Substitutions in an antibody Fv against an ArsR/SmtB family regulator

Our target is a metalloregulator, an ArsR/SmtB family transcription factor from Ectobacillus ponti.

Target sequence, whose residues carry no prefix: MMEEYYAAEIQYVEGADILKALGHPIRLHLVNLLLKEGKANVKTLHTKLDLPQSTVSLHLAKLRYHNLVKGTRSGLEMYYEIADERISKIIKSIG

Starting Fv, with heavy (H:) and light (L:) chains each numbered sequentially: VH: QVQLQESGPGLVKPSQTLSLTCTVSGGSLTEDGVYWSWIRQPPGKGLEWIGVIDYEGTTVYSPSLKSRVSISWDTSKNQFSLKLSSVTPADTAVYYCARQLLAGGANYFDYWGQGTMVTVSS VL: QSALTQPPSVSGTPGQSVTISCAGANNDVGLIKYVSWYQQLPGTAPKLMIYKVKILSSGIPDRFSGSKSGNTASLTISGLQAEDEADYYCASNKKLLRTVFGTGTKLTVL

Predicted complex (target, then binder):
């Protein structure tokens, strides 16, 4: 009873944190592009979004801090992909 | 109530950098979901959006000006600034700062500064 | 960049209704999804009148109204008054926070 209440409250705090991290047009666009590409480096992302590499890197870092994307080094490049399975459901829901 | 006030030199020589500052009172530059824009209007002509700095410090610029424009901020002074490099007489305009909102997918500008005239002349 | 096309001028007499159009190009259909309208009195900064096509900004009288049909938005001013004489601009979203303004319309009250 008390344990169920605390578990539900934790879900609201976690959910709010995820939604705040996605609550920026550039970050939503990045997430949607990563869902389509599977994995991508900053060069691919900034080119497809028509945004500077520094801007894309900044927003990827914010997504990574919230564990929504993860980076994997392959050679000299860093590749990013979605790290939270709920992201695809959220993106589909908002269209 | 949010108020915006532009400041900077009214006369700039060709090839120099135009530099303006907008001071914001009655609100915070880092308020979630709020964006801070520069817009200009050449004499007798229409409004032209220059660019924006958002509540997280991200900048987005008009494609026609992006090679020459830089927008920055000092959140401790609640100020954001415009720099436009390599100016010509075509950059002569009244420059406005404005608060830009994005609500339900719509951009709009609800508070404007009074504007400051910048003349580019030898 | 694509601008939103407005008539250069519109005129009316006091008490009349006038309509100012704001059209996106046909190949920019999404450009007209959300439109805002601004009034600029001579020598002053623009003032937000309407946002999200039809929502009145705080303190704006309801004789100002907005609508959209297809790729054209409209600002209608009913009960025209001398103080309505001004320049009017529409604006709409571009991709990722970018905004485009209309070409502007000078309203003359005869």
């Amino acid at each position: 009873m008390m344990e169920e209440y605390y578990a539900a409250e934790i879900q609201y705090v976690e959910g709010a944190d995820i939604l705040k991290a996605l609550g920026h047009p550039i970050r939503l666009h990045l997430v949607n592009l990563l869902l389509k590409e599977g994995k991508a480096n900053v060069k691919t992302l900034h080119t497809k979004l028509d945004l500077p590499q520094s801007t894309v890197s900044l927003h990827l870092a914010k997504l990574r801090y919230h564990n929504l994307v993860k980076g994997t080094r392959s050679g000299l490049e860093m590749y990013y992909e979605i790290a939270d399975e709920r992201i695809s459901k959220i993106i589909k829901s908002i269209g | 109530q949010v108020q915006l006030q532009e400041s900077g030199p009214g006369l700039v020589k060709p090839s120099q950098t135009l530099s303006l500052t907008c001071t914001v009172s009655g609100g915070s530059l880092t308020e979630d979901g709020v964006y801070w824009s520069w817009i200009r209007q050449p004499p007798g002509k229409g409004l032209e959006w220059i660019g924006v700095i958002d509540y997280e410090g991200t900048t987005v610029y008009s494609p026609s000006l992006k090679s020459r424009v830089s927008i920055s901020w000092d959140t401790s002074k609640n100020q954001f600034s415009l720099k436009l490099s390599s100016v010509t007489p075509a950059d002569t305009a009244v420059y406005y700062c404005a608060r830009q909102l994005l609500a339900g997918g719509a951009n709009y500008f609800d508070y404007w500064g009074q504007g400051t005239m910048v003349t580019v002349s030898s | 960049q694509s601008a939103l096309t407005q008539p250069p001028s519109v005129s009316g007499t006091p008490g009349q209704s006038v309509t100012i159009s704001c059209a996106g190009a046909n190949n920019d259909v999404g450009l007209i999804k959300y439109v805002s309208w601004y009034q600029q009195l001579p020598g002053t900064a623009p003032k937000l009148m309407i946002y999200k096509v039809k929502i009145l900004s705080s303190g704006i009288p309801d004789r100002f109204s907005g609508s959209k049909s297809g790729n054209t938005a409209s600002l209608t001013i009913s009960g025209l008054q001398a103080e309505d004489e001004a320049d009017y601009y529409c604006a709409s979203n571009k991709k990722l926070l970018r905004t485009v303004f209309g070409t502007g319309t000078k309203l003359t009250v005869l």

Every structure and every change in binding that follows is a computational prediction, unconfirmed by measurement.

We begin in CDR-H2. Following H:Thr58His, predicted affinity decreases relative to the parent, our best design so far. Histidine puts a bulky ring in place of a short side chain, but neither design settles into a reliable pose, so we cannot point to a contact responsible.

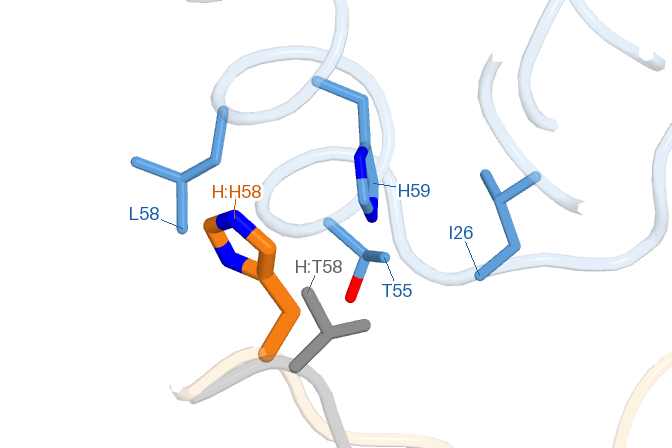
H:Thr58His near target Ile26, Thr55, Leu58 and His59, with the old side chain gray, the new one orange and target residues blue. Throughout, dashed lines are the polar contacts of just the one model drawn; the text goes by what most predictions agree on, which may be fewer bonds.

For the H:Asp54Tyr mutant, in the same loop, predicted affinity falls. A small acid becomes a large aromatic. The pose is again uncertain on both sides, leaving open whether charge or size matters.

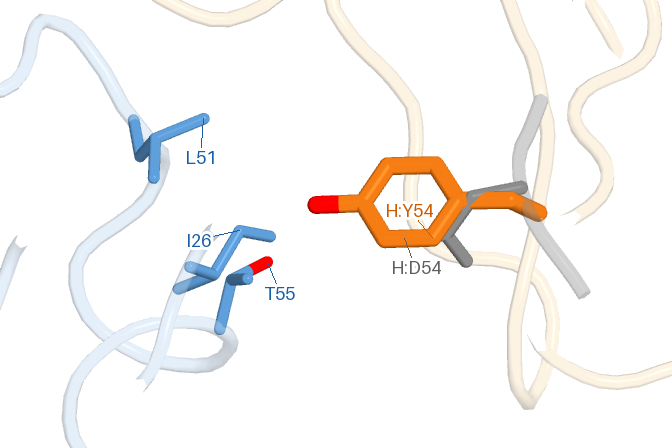
H:Asp54Tyr with target Ile26, Leu51 and Thr55, the old binder overlaid on the new pose.

Next is L:Leu97Val, in CDR-L3. Predicted affinity is roughly maintained. The side chain shortens and stays hydrophobic, but there is still no dependable pose to interpret, and we keep the parent.

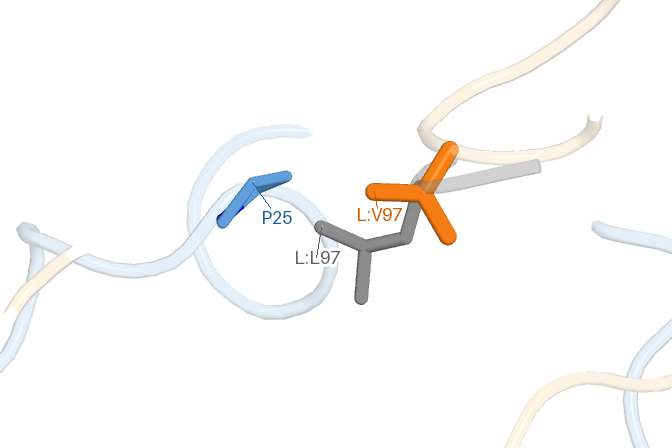
L:Leu97Val beside target Pro25.

Following H:Thr58Ser, the binder is predicted to bind more strongly. Where the parent has no reliable pose, we now see serine resting against target Thr55, Leu58 and His59 and hydrogen bonding to His59. Serine keeps threonine's hydroxyl and drops its methyl group. Since the larger histidine fares worse, we can infer that room against this helix is limited. This mutant becomes the parent.

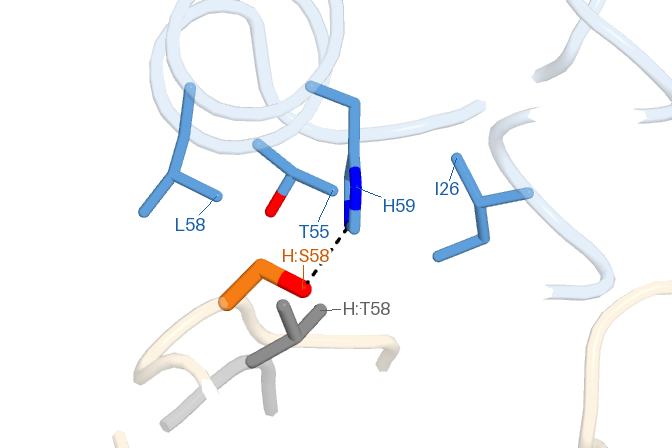
H:Thr58Ser with target Ile26, Thr55, Leu58 and His59.

One position along, the H:Thr59Ile mutant is expected to bind far more tightly than the parent. Both residues hydrogen bond to target Thr55 through the backbone, while H:Ser58 loses its packing against Thr55 and Leu58. These contacts do not explain so large a gain. Isoleucine keeps the beta branch and is more hydrophobic, which may help the loop hold its shape. We carry it forward.

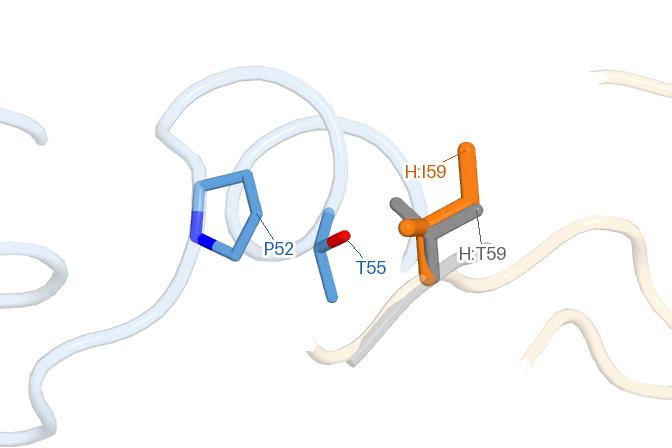
H:Thr59Ile with target Pro52 and Thr55.

For the double mutant L:Leu96Trp with L:Leu97Arg, the computed strength of binding shrinks sharply. In the parent, L:Leu96 nestles among target Ile26, His29, Leu49 and Leu51, and L:Leu97 covers Pro25 and Ile26. Tryptophan keeps its predecessor's partners, adds Pro25 and hydrogen bonds to the Leu49 backbone, but arginine only grazes Pro25. Elsewhere, H:Val60 leaves Leu51, and salt bridges form from H:Glu56 to Lys62 and from L:Arg98 to Asp50.

So added contacts need not mean a better design. The ring may crowd this largely hydrophobic patch, or the charge may suit it poorly; we cannot separate the two. Both leucines stay.

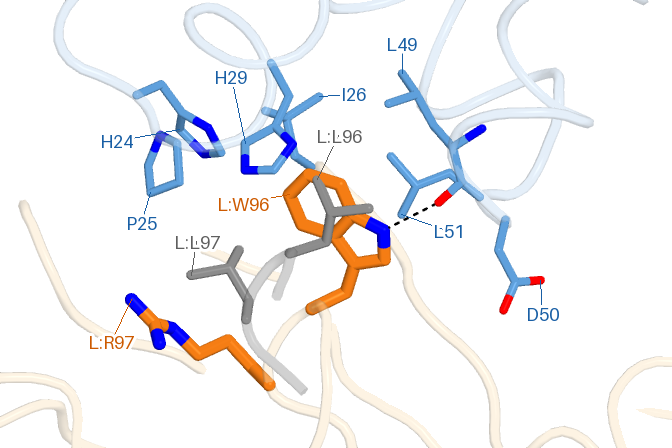
L:Leu96Trp and L:Leu97Arg with target His24, Pro25, Ile26, His29, Leu49, Asp50 and Leu51.

Following H:Leu102Met, in CDR-H3, predicted affinity is about maintained against the parent. Leucine lies against target Pro25, whereas the more flexible methionine hardly reaches it, suggesting that this contact contributes little. We keep leucine.

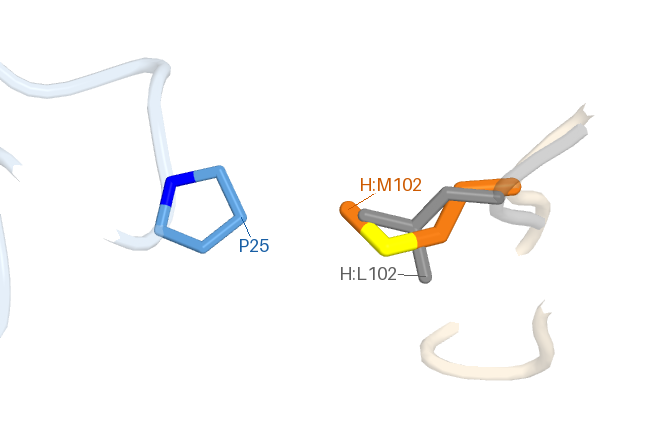
H:Leu102Met beside target Pro25.

For the L:Asn93Gly mutant, predicted affinity stays about level. Neither residue at this CDR-L3 position makes lasting contact with the target, so losing the amide removes nothing from the interface. The parent stands.

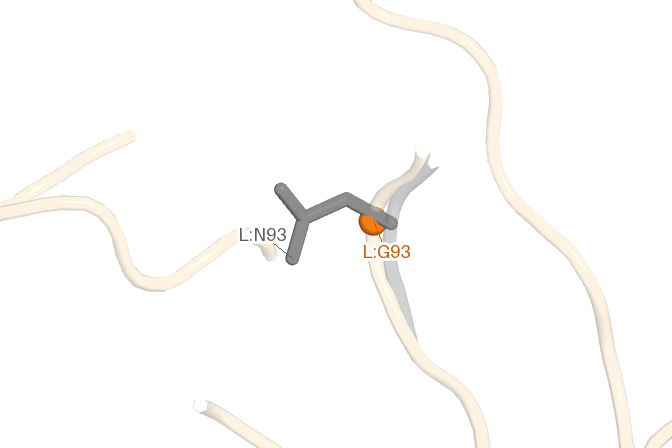
L:Asn93Gly, with no target residue near enough to draw.

Now L:Ile32Val, in CDR-L1. Predicted affinity is essentially maintained. This trims one carbon from a side chain that has no steady hold on the target before or after, and we do not adopt it here.

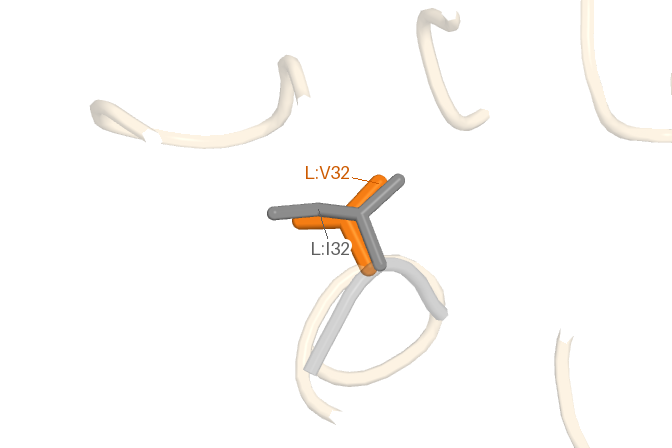
L:Ile32Val, with no target residue in drawing range.

Following L:Thr99Pro, the binder is predicted to bind about as strongly as before. Neither residue engages the target steadily. Proline restricts the CDR-L3 backbone, and nearby L:Leu97 slips off Ile26 at no apparent cost. We keep threonine.

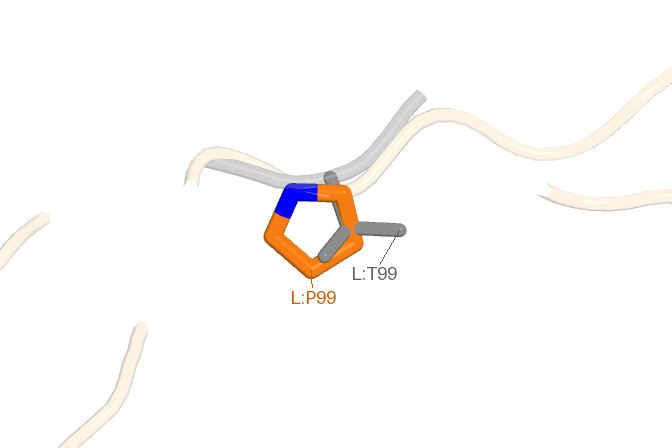
L:Thr99Pro, with no target residue close enough to show.

The mutant combining H:Gln100Gly with L:Ile32Val should, by prediction, bind more tightly than the parent. Neither position makes steady target contact, before or after. Elsewhere, H:Glu56 gains a salt bridge to Lys62 and L:Arg98 one to Asp50, while H:Ser58 stops packing against His59.

The valine alone changed little, which points toward the glycine in CDR-H3, perhaps letting the loops settle differently. But we have not seen glycine alone, and the same salt bridges appeared in the tryptophan and arginine mutant, so they guarantee nothing. Both substitutions enter the parent.

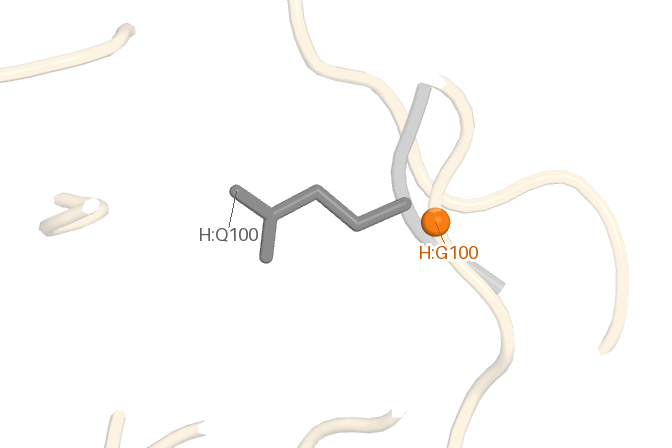
H:Gln100Gly, with no target residue near enough to draw.

For H:Asn107Tyr in CDR-H3 with L:Ile55Thr in CDR-L2, the modelled strength of binding persists, more or less. Neither site has a stable target contact in either design. H:Ser58 packs against His59 again and L:Arg98 hydrogen bonds to the Leu49 backbone, while H:Glu56 loses Lys62 and L:Leu97 loses Pro25 and Ile26. These shifts may offset each other or simply be minor. The parent is unchanged.

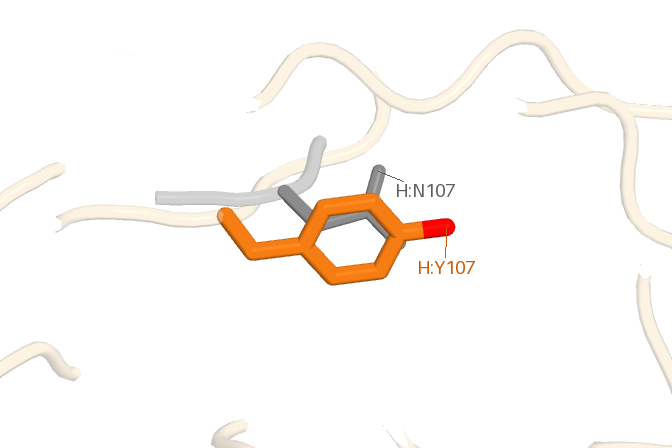
H:Asn107Tyr, with no target residue in drawing range.

Following H:Val60Ser, in CDR-H2, predicted affinity decreases relative to the parent. Valine sits against target Leu51, which serine scarcely touches. A small polar group is a poor partner for leucine, and that lost packing probably outweighs the contacts gained between H:Ser58 and His59 and between H:Ile59 and Pro52. Valine stays.

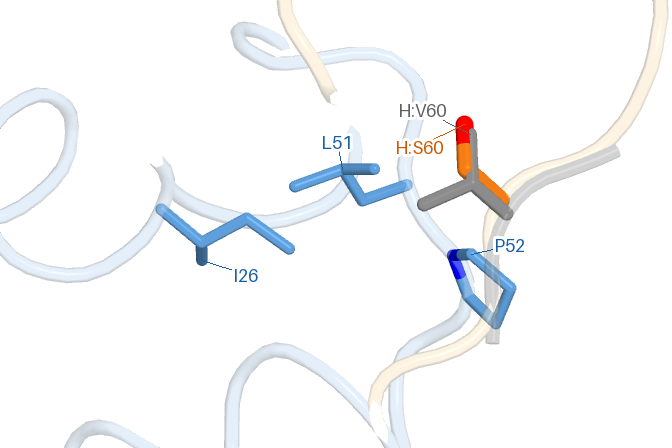
H:Val60Ser with target Ile26, Leu51 and Pro52.

For L:Asn93Gly, now on the current parent, predicted affinity stays about level. The position still has no steady target partner. H:Tyr55 picks up packing against His24, and H:Ser58 against His59, to no evident benefit. We keep asparagine.

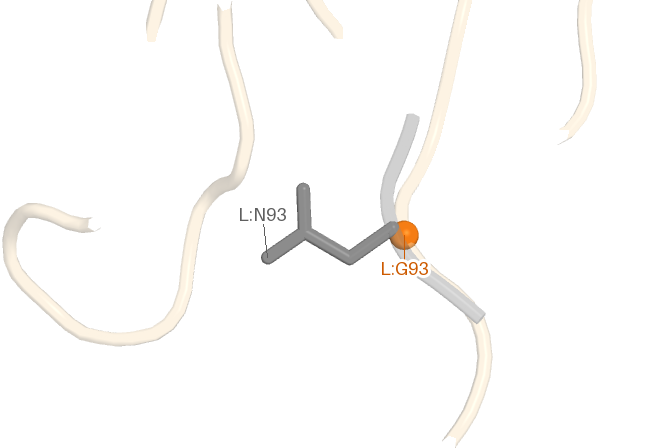
L:Asn93Gly in this parent, with no target residue close enough to show.

Then we have L:Leu96Ile with L:Leu97Trp. Predicted affinity is much worsened. Isoleucine gives up Ile26, His29, Leu49 and Leu51 and meets only Pro25, while tryptophan keeps leucine's contacts with Pro25 and Ile26. H:Lys66 also stops packing against Asp50, although H:Ser58 regains His59. Isoleucine's earlier branch may fit the patch badly, or the neighboring ring may push it out. With both changed together, we cannot blame either alone, and we adopt neither.

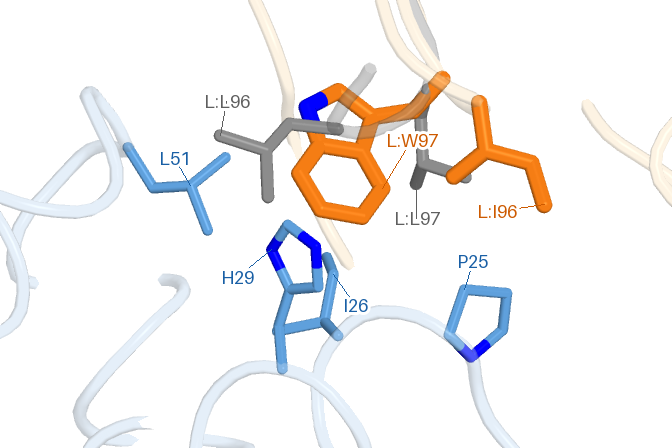
L:Leu96Ile and L:Leu97Trp with target Pro25, Ile26, His29 and Leu51, the old binder overlaid on the new pose.

The best design overall carries H:Thr58Ser, H:Thr59Ile, H:Gln100Gly and L:Ile32Val. It is predicted to bind far better than the start, with moderate confidence in the modelled interface.

Final sequence: VH: QVQLQESGPGLVKPSQTLSLTCTVSGGSLTEDGVYWSWIRQPPGKGLEWIGVIDYEGSIVYSPSLKSRVSISWDTSKNQFSLKLSSVTPADTAVYYCARGLLAGGANYFDYWGQGTMVTVSS VL: QSALTQPPSVSGTPGQSVTISCAGANNDVGLVKYVSWYQQLPGTAPKLMIYKVKILSSGIPDRFSGSKSGNTASLTISGLQAEDEADYYCASNKKLLRTVFGTGTKLTVL

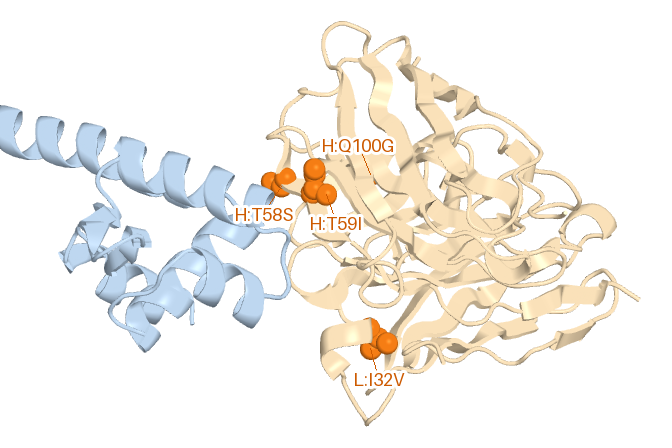
The whole final complex, with the target pale blue, the binder pale orange and side chains that differ from the start as orange spheres.

So what does this target want? The predictions favor an interface carried by CDR-H2 and CDR-L3, with moderately sized aliphatic residues on the hydrophobic patch: L:Leu96 among Ile26, His29, Leu49 and Leu51, L:Leu97 over Pro25 and Ile26, and H:Val60 against Leu51. Along the helix bearing Thr55 and His59, they favor small, hydrogen-bonding H:Ser58 beside hydrophobic H:Ile59. Away from the contacts, they favor H:Gly100, seen only together with L:Val32.

Around this core, the model pairs H:Asp54 with His24 through a hydrogen bond, H:Glu56 with Arg27 and Lys62 through salt bridges, and both framework H:Lys66 and L:Arg98 with the acidic Asp50. H:Tyr61 rests on Pro52 and L:Lys95 on His29. Of these, only H:Asp54 was varied.

The predictions argue against bulky rings at H:54 and H:58, a small polar residue at H:60, and replacing the CDR-L3 leucine pair with combinations that bring in a large aromatic.